A nanobody against a DUF4296 domain-containing protein

The binder covers a mostly helical surface of a DUF4296 domain-containing protein from a Lentimicrobiaceae bacterium, where hydrophobic side chains lie beside a loop flanked by basic residues. All complexes here are models, and every binding outcome is a prediction drawn from them, with nothing measured.

Target sequence: MEIKRLKILALTVLLFLMSCDNNSKEKTTVPSVVLTEKQMVDIITDVQIIEQAINYRRGKNIKITNLKTKGFDAVFDHYGITDSIFLENLDYYNSNPVLMKSIMDSVNVYFKSMKNTEEMK

Starting nanobody: EVKLVESGGGLVQPGGSLRLSCAASGSIFSKLLMGWYRQTPGKQRDLVADILPGGTTNYGDSVKGRFTISRDNTKNTVYLQMNSLKPEDTAVYYCYGARSVDDDYWGQGTQVTVSS

Co-folded model of the target and the binder:
Amino acid sequence: MEIKRLKILALTVLLFLMSCDNNSKEKTTVPSVVLTEKQMVDIITDVQIIEQAINYRRGKNIKITNLKTKGFDAVFDHYGITDSIFLENLDYYNSNPVLMKSIMDSVNVYFKSMKNTEEMK
Amino acid sequence: EVKLVESGGGLVQPGGSLRLSCAASGSIFSKLLMGWYRQTPGKQRDLVADILPGGTTNYGDSVKGRFTISRDNTKNTVYLQMNSLKPEDTAVYYCYGARSVDDDYWGQGTQVTVSS
């Protein structure tokens, strides 16, 4: 629980703090189950939807205990993966900054579209 | 402006069923995280269920296996099927929609009362 929860909480910080400064000389371990770029985009988008939605609920007399962990587990269950498989793929794609940038650009399309409030009229 | 309108609340006996509906205005319904919270007096709003645009569903521990959330993007509507209702399910049920870039949208609430 605590290690799994810490890994899940660190996931959102890691995605937010991604840097191209890595040790590209080291061989990156191939995940036991390799997710496609599209799968990574879909999963990361869902995880970030949950994270951001919970952030906007803070301080509004809404119970938020374990909501992030439960939400992430539900996403992983929906896509038929474990948190470990997702984290392995995140590490794998992070070792290739060009691919990871492409994934995150696609993720950000969703959030950019949501900032346009005119569509809610 | 976004408007969320709940319906389907009411009085039901223990063991009974209700179906809540929440109709949303606007063209971006299919992109929203939609869901239901419930609240009893003096307590925080507590998650009942939500459903992501991609179809992922999440449930509060006390309702998992008894309640089912679903959405119909052609009708801009989210549903909560509540089965095997218990007195502890008595609460005001609020529909919500999350854009995940600013404040959520909330309905006015609908009362569900489970009592013999």
């Amino acid at each position: 629980m605590e290690i799994k929860r810490l890994k899940i909480l660190a996931l959102t910080v890691l995605l937010f703090l991604m840097s191209c400064d890595n040790n590209s000389k080291e061989k990156t371990t191939v995940p036991s189950v390799v997710l496609t770029e599209k799968q990574m985009v879909d999963i990361i988008t869902d995880v970030q939807i949950i994270e951001q939605a919970i952030n906007y609920r803070r301080g509004k007399n809404i119970k938020i205990t374990n909501l992030k962990t439960k939400g992430f587990d539900a996403v992983f269950d929906h896509y038929g993966i474990t948190d470990s498989i997702f984290l392995e793929n995140l590490d794998y794609y992070n070792s290739n900054p060009v691919l990871m940038k492409s994934i995150m650009d696609s993720v950000n399309v969703y959030f950019k579209s949501m900032k346009n409030t005119e569509e809610m009229k | 402006e976004v408007k969320l309108v709940e319906s389907g609340g009411g009085l039901v006996q223990p063991g009974g069923s209700l179906r809540l509906s929440c109709a949303a205005s606007g063209s971006i319904f299919s992109k929203l995280l939609m869901g239901w919270y419930r609240q009893t007096p003096g307590k925080q709003r507590d998650l009942v269920a939500d459903i992501l645009p991609g179809g992922t569903t999440n449930y509060g521990d006390s309702v998992k296996g008894r309640f089912t959330i679903s959405r119909d993007n052609t009708k801009n509507t989210v549903y909560l099927q509540m089965n095997s209702l218990k007195p502890e399910d008595t609460a005001v049920y609020y529909c919500y929609g999350a854009r995940s870039v600013d404040d959520d949208y909330w309905g006015q609430g609908t009362q569900v009362t489970v009592s013999s």

Numbering runs sequentially along each chain, without an antibody scheme. At the start, the binder's CDR1 reaches target Ile49, Tyr110 and Met114, and its CDR2 lies across Ile49, Ile50 and the stretch from Lys70 to His78. CDR3 spans target Gln52 to Lys60 and Phe111 to Lys115, while the framework meets Arg57 and the loop from Asn61 to Lys63. Each mutant is built from and compared with the parent sequence, the best design up to that point.

Mutant 1. G26L+D102S outperforms the starting nanobody in silico and becomes the parent sequence. In CDR1, Gly26 grazes target Glu119, whereas Leu26 has no lasting contact. In CDR3, Ser102 only brushes target Tyr56, as the aspartate does. Binder Leu52 gains contact with target Ile49, which may help, but the contacts at the edited positions do not explain the gain.

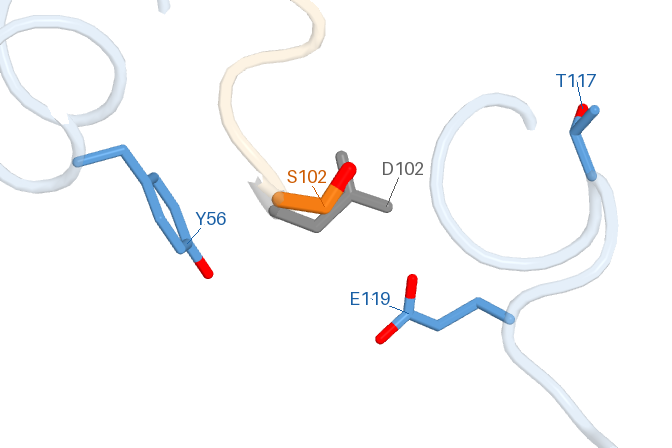
D102S with target Tyr56, Thr117 and Glu119, showing the old side chain in gray, the new one in orange and target residues in blue. The close-ups each come from a single predicted structure, whose polar contacts are dashed; the description keeps to bonds found in a majority of the models.

Mutant 2. T56I+S102V underperforms the parent sequence in silico. Ile56 in CDR2 covers the same target residues as threonine, Ala74, Val75 and His78, and Val102 remains peripheral. Backbone hydrogen bonds from binder Gly54 to target His78 and from binder Val101 to target Tyr56 disappear. The added hydrophobic bulk finds no substantial new contact and may displace its neighbours.

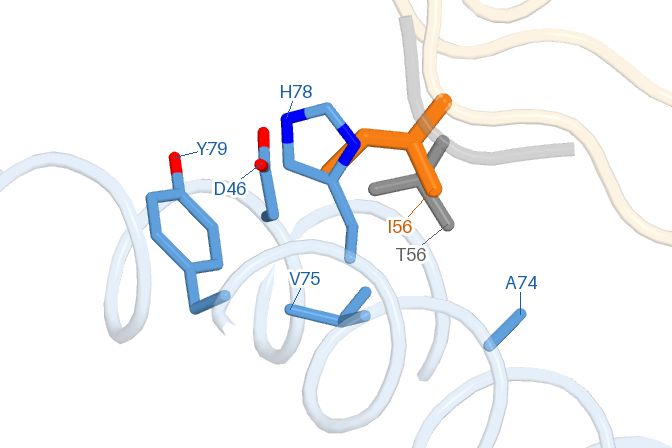
T56I with target Ala74, Val75 and His78.

Mutant 3. With K31R+N58E, the design underperforms by a wide margin in silico. In the parent sequence, Lys31 of CDR1 rests against target Met114 and hydrogen-bonds through its backbone to Tyr110, while Asn58 of CDR2 touches target Ala74. The mutant has no reliably modelled placement, so the contacts cannot show whether the broader arginine or the new negative charge is responsible.

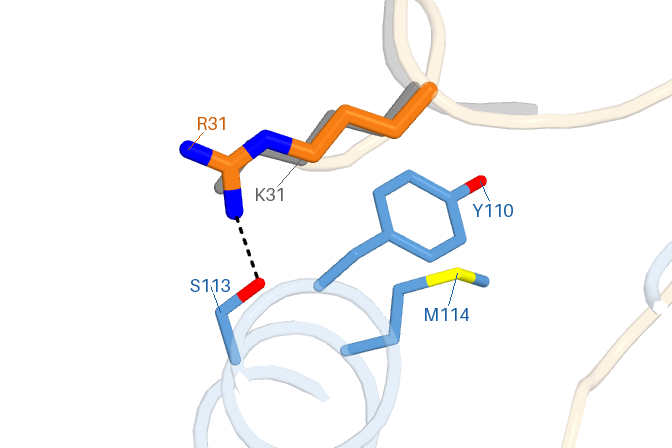
K31R with target Tyr110, Ser113 and Met114.

Mutant 4. G54Q+T56I underperforms heavily in silico. Gly54's backbone hydrogen bond to target His78 gives way to glancing contacts of Gln54 with target Asp46 and Tyr79, while Ile56 keeps the threonine's partners. Binder Leu33 also leaves target Ile49, and binder Arg99 leaves Met114. Glycine allows backbone shapes that glutamine disfavors, so a distorted CDR2 turn may be shifting the wider interface.

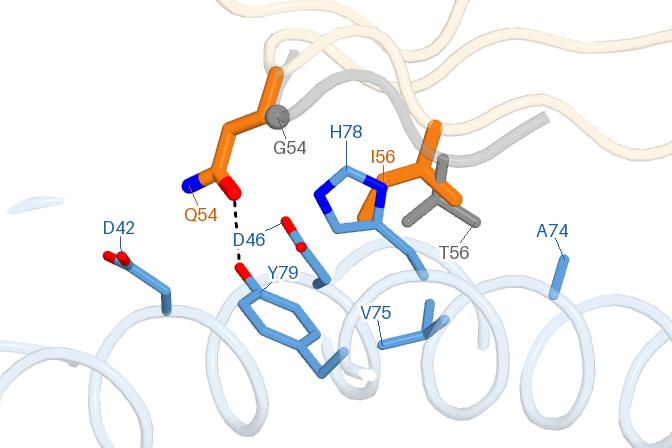
G54Q+T56I with target Asp46, Ala74, Val75, His78 and Tyr79.

Mutant 5. S102Y+D104Y, both in CDR3, also underperforms by far in silico. Tyr102 finds no steady partner. Tyr104 leans on target Tyr56 but gives up the aspartate's salt bridge to target Arg57, and binder Ser100 loses its hydrogen bond to the backbone of target Ile49. Aromatic contact appears a poor exchange for these polar interactions, even with new hydrogen bonds elsewhere.

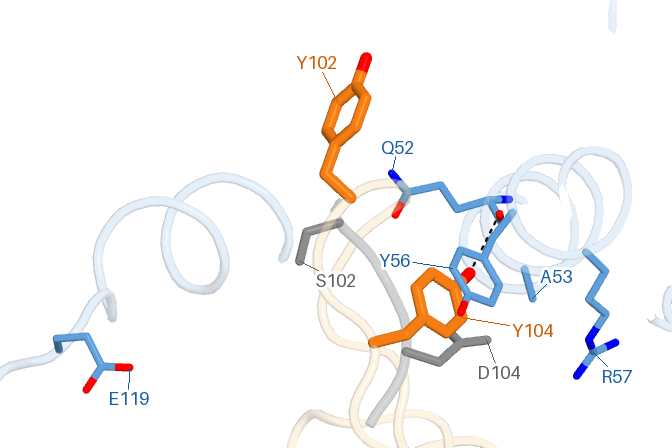
S102Y+D104Y with target Gln52, Tyr56 and Arg57.

Mutant 6. Y59F+S102D performs about level with the parent sequence in silico and is not kept. Phe59 in CDR2 retains the hydrogen bond to target Lys70, which uses the binder's backbone and needs no tyrosine hydroxyl. Asp102, the starting residue, skims target Tyr56 just as serine does. This suggests that both swaps matter little, although opposing effects could cancel.

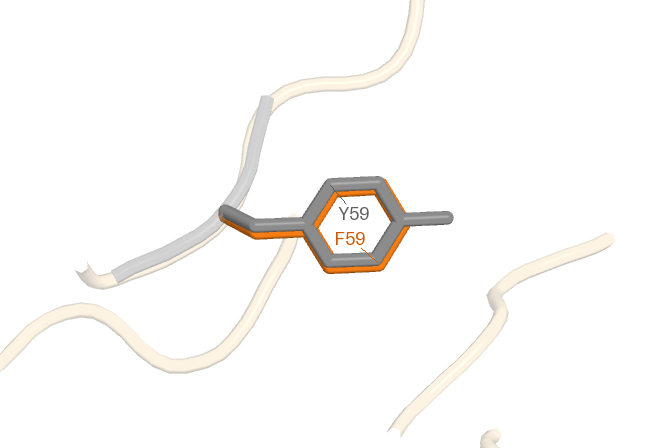
Y59F, with no target residue near enough to be drawn.

Mutant 7. In silico, R99Q+D103L underperforms the parent sequence. Gln99 in CDR3 preserves arginine's contact with target Met114, including the hydrogen bond to its backbone. Leu103 cannot keep the aspartate's salt bridge to target Lys60, and binder Asp104 picks up that lysine instead. Binder Leu52 and Ser100 both come away from target Ile49, so the cost may lie in a rearrangement of the loops.

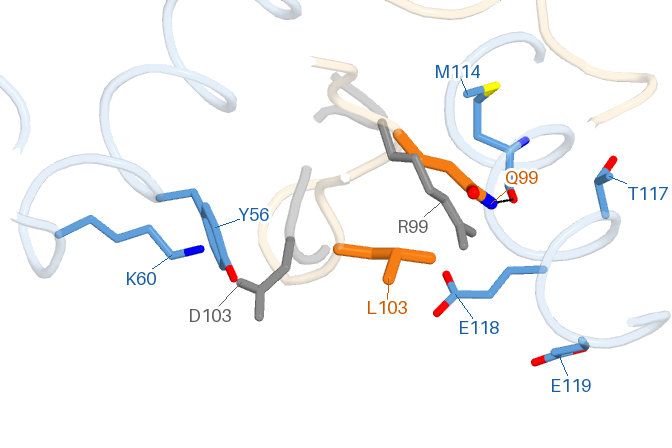
R99Q+D103L with target Tyr56, Lys60, Met114 and Glu118.

Mutant 8. Y59L+R99L underperforms severely in silico. The backbone hydrogen bond at position 59 moves from target Lys70 to Asn66. Leu99, whose side chain cannot donate a hydrogen bond, abandons target Met114 for Glu118. The framework gains a salt bridge to target Lys63 but loses packing against Arg57 and Leu67, consistent with a binder that has slid out of register.

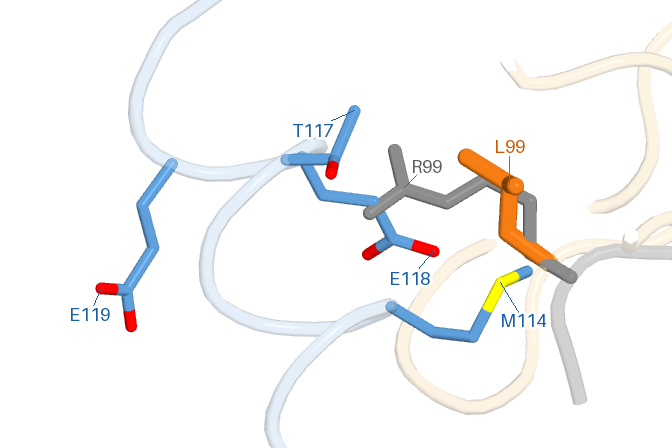
R99L with target Met114, Thr117, Glu118 and Glu119.

Mutant 9. The pair N58D+S102H greatly underperforms in silico. Asn58's contact with target Ala74 and Ser102's light touch on target Tyr56 have no counterparts to inspect, because the modelled complex is too uncertain. As in mutant 3, an acid at position 58 accompanies this result. Nearby target Lys70 may not repay the cost of shielding that charge from water, though neither mutant tests it alone.

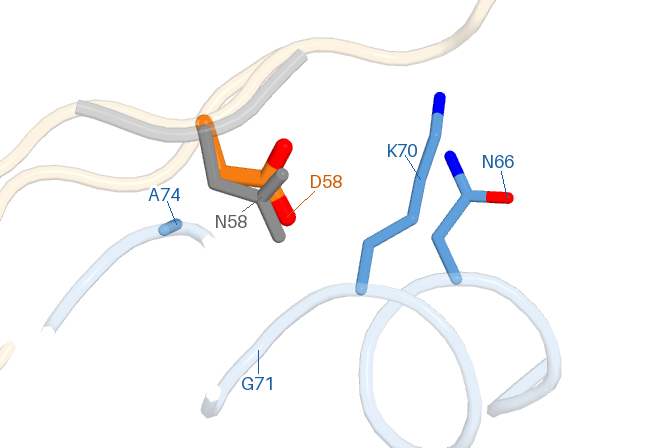
N58D with target Asn66, Lys70, Gly71 and Ala74.

Mutant 10. S100I+D104L underperforms sharply in silico. In the parent sequence, Ser100 fits against target Ile49 and Gln52 and hydrogen-bonds to the Ile49 backbone, while Asp104 pairs with target Arg57. Neither new side chain can make those polar interactions, and isoleucine needs more room than serine. Either loss could explain why no dependable binding arrangement emerges.

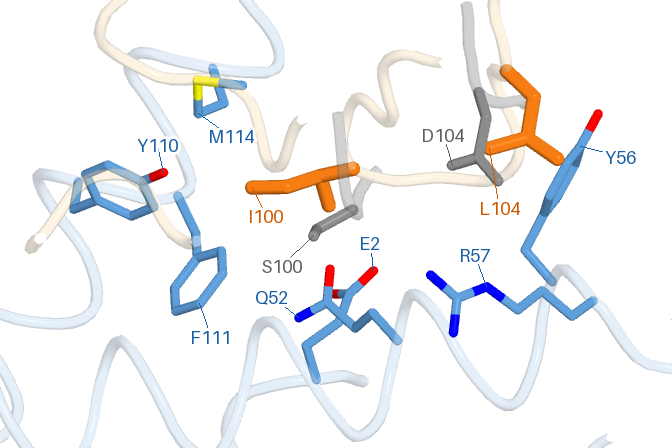
S100I+D104L with target Gln52, Tyr56, Arg57 and Met114.

Mutant 11. For L32Q+G55I, the result is a large underperformance in silico, with the binder's position unresolved. Leu32 in CDR1 and Gly55 in CDR2 make only marginal contact in the parent sequence, with target Met114 and His78 respectively, so lost contacts explain little. The leucine may support its own loop, and a branched isoleucine may strain the glycine-rich turn.

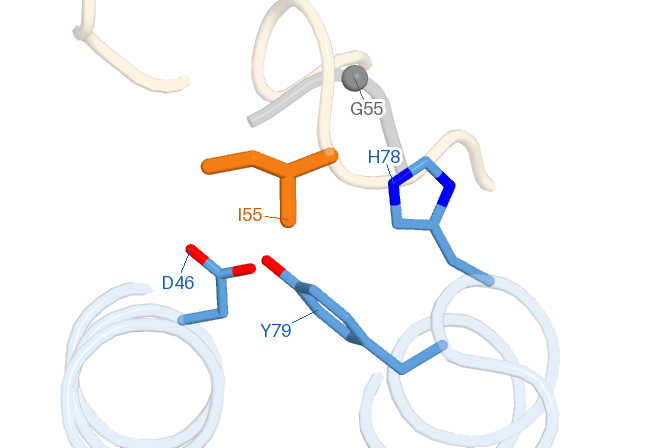
G55I, laid onto the parent sequence's pose, with target Asp46, His78 and Tyr79.

Mutant 12. Y96H+V101L underperforms markedly in silico. At the base of CDR3, Tyr96 lies along target Arg57 and hydrogen-bonds to it, whereas the shorter histidine hardly reaches it. Val101 nestles among target Phe111, Met114 and Lys115. Leu101 keeps Lys115 but loses the other two, and touches target Tyr56 without the former backbone hydrogen bond. Binder Arg99 also releases Met114, suggesting that this hydrophobic site is sensitive to shape.

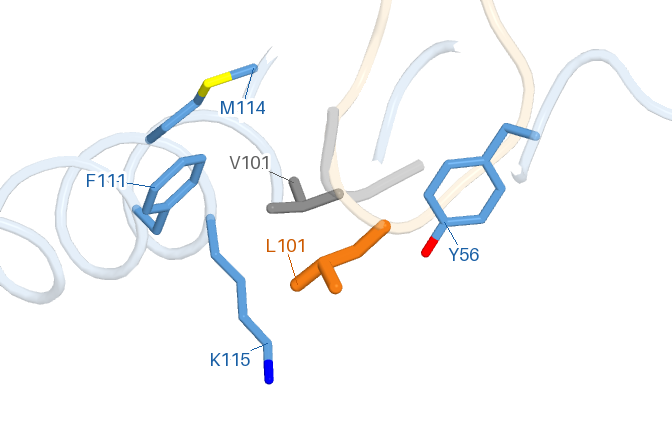
V101L with target Tyr56, Phe111, Met114 and Lys115.

Mutant 13. L33Y+T56L underperforms drastically in silico and yields no trustworthy complex. In the parent sequence, Leu33 of CDR1 meets target Ile49, and Thr56 sits against target Ala74, Val75 and His78. Both replacements are larger, so crowding against the helices is plausible, but it cannot be assigned to either edit.

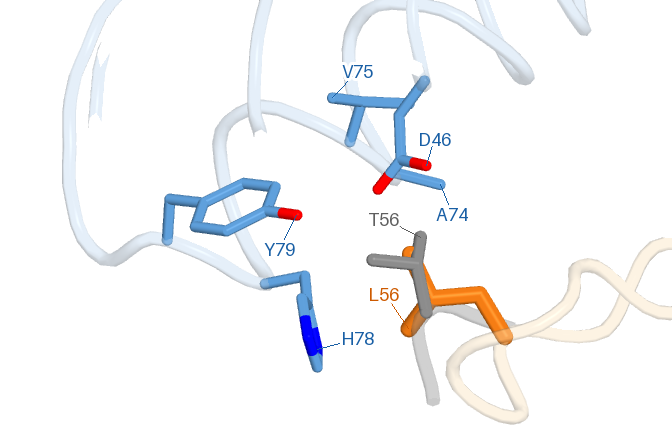
T56L with target Ala74, Val75 and His78.

Mutant 14. R99L+S100D strongly underperforms in silico. Leu99 merely grazes target Met114, without arginine's hydrogen bond. Asp100 loses target Ile49 and only skirts Gln52 and Tyr56. Serine can donate a hydrogen bond to a backbone carbonyl, while a charged aspartate cannot. Neighbouring binder Val101 loses target Met114 and Lys115, so the two polar side chains probably help seat it.

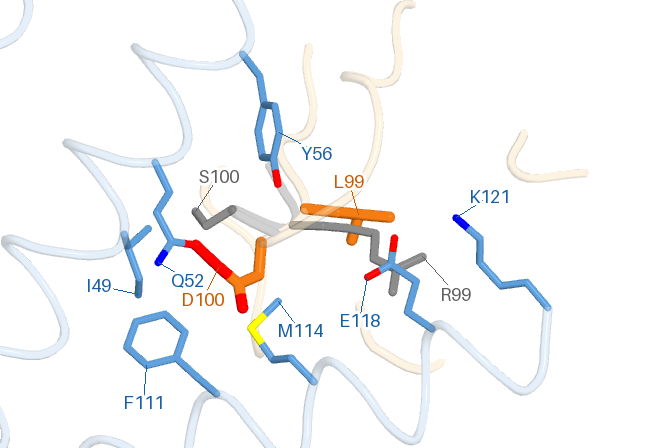
R99L+S100D with target Ile49, Gln52, Tyr56 and Met114.

Mutant 15. In silico, A98D+D103Y underperforms the parent sequence by a long way. Asp98 stays in weak contact with target Ala53 and Arg57, like the alanine, and brushes Met114, but forms no salt bridge. Tyr103 surrenders the salt bridge to target Lys60 for a faint touch on Tyr56. Contacts with target Leu67, Lys70 and Ala74 are also lost. An unpaired new charge and a missing ion pair could both contribute.

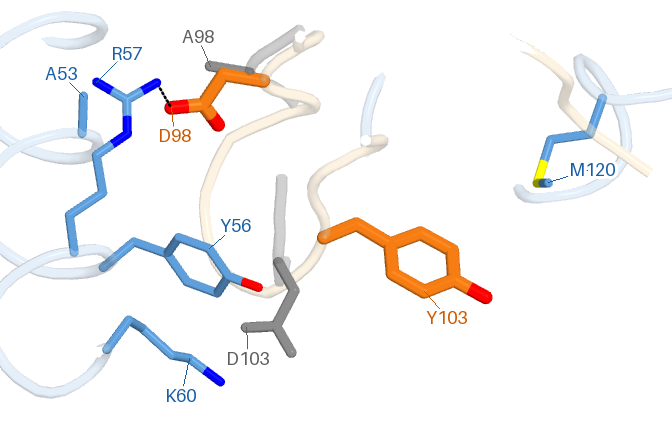
A98D+D103Y with target Ala53, Tyr56, Arg57 and Lys60.

Mutant 16. Y59T+Y96M outperforms the parent sequence in silico and replaces it. Thr59 drops the backbone hydrogen bond to target Lys70 and has no stable contact. Met96 loses tyrosine's hydrogen bond to target Arg57 but still lies against that residue, and binder Asp104 now packs there too. Flexible methionine may suit the arginine's aliphatic stem, where histidine scarcely reached. Binder Gly54 also loses its bond to target His78, so the contacts explain the gain only partly, and neither edit is isolated.

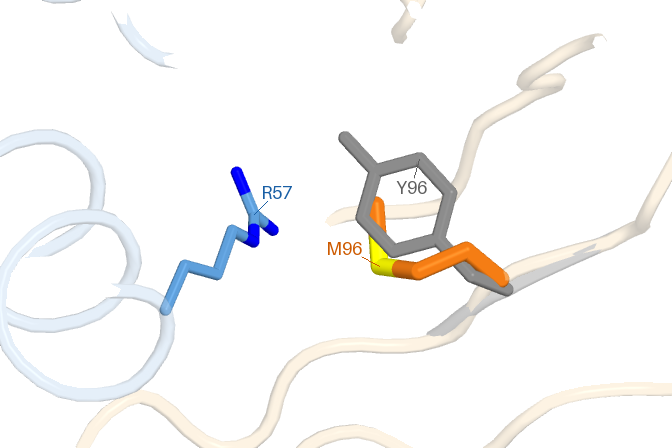
Y96M with target Arg57.

Mutant 16 is the best design overall. It carries G26L+Y59T+Y96M+D102S, outperforms the starting nanobody in silico and has a confidently predicted interface.

Final sequence: EVKLVESGGGLVQPGGSLRLSCAASLSIFSKLLMGWYRQTPGKQRDLVADILPGGTTNTGDSVKGRFTISRDNTKNTVYLQMNSLKPEDTAVYYCMGARSVSDDYWGQGTQVTVSS

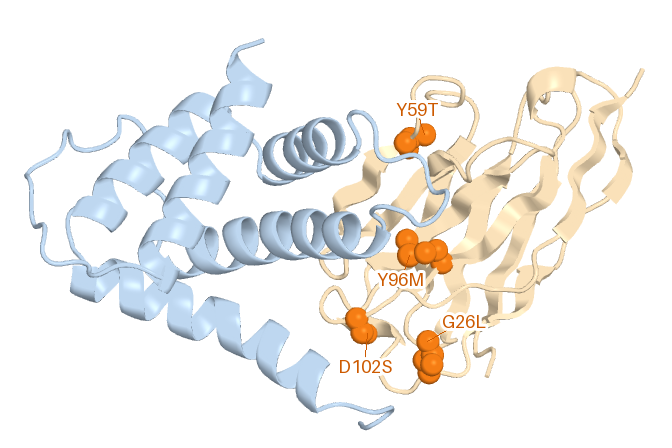
The whole final complex, with the target pale blue, the binder pale orange and side chains that differ from the start as orange spheres.

The predictions favor a closely fitted CDR3, though paired edits make each preference an inference. On the binder, that means a small hydrogen-bond donor such as Ser100 for the backbone of target Ile49, a compact Val101 for target Phe111, Met114 and Lys115, and a long donor such as Arg99 for the Met114 backbone. Acids at binder positions 103 and 104 complement target Lys60 and Arg57. Binder position 96 appears to need contact along Arg57 more than a hydrogen bond to it.

Around this core, the models keep aliphatic binder Leu33 and Leu52 against target Ile49, Lys31 at target Tyr110 and Met114, and the modest Thr56 and neutral Asn58 along the target's Lys70 to His78 helix. The framework contributes throughout: Tyr37 bonds to target Arg57, Gln44 and Arg45 hold the target loop around Ile62, Leu47 covers target Leu67, and Asp61 pairs with target Lys70.

Binder positions 26, 59 and 102 accept some substitutions. The predictions argue against replacing the glycines at binder positions 54 and 55, adding bulk at 33, 56, 100 or 101, placing acids at 58, 98 or 100, and trading CDR3's polar interactions for hydrophobic surface.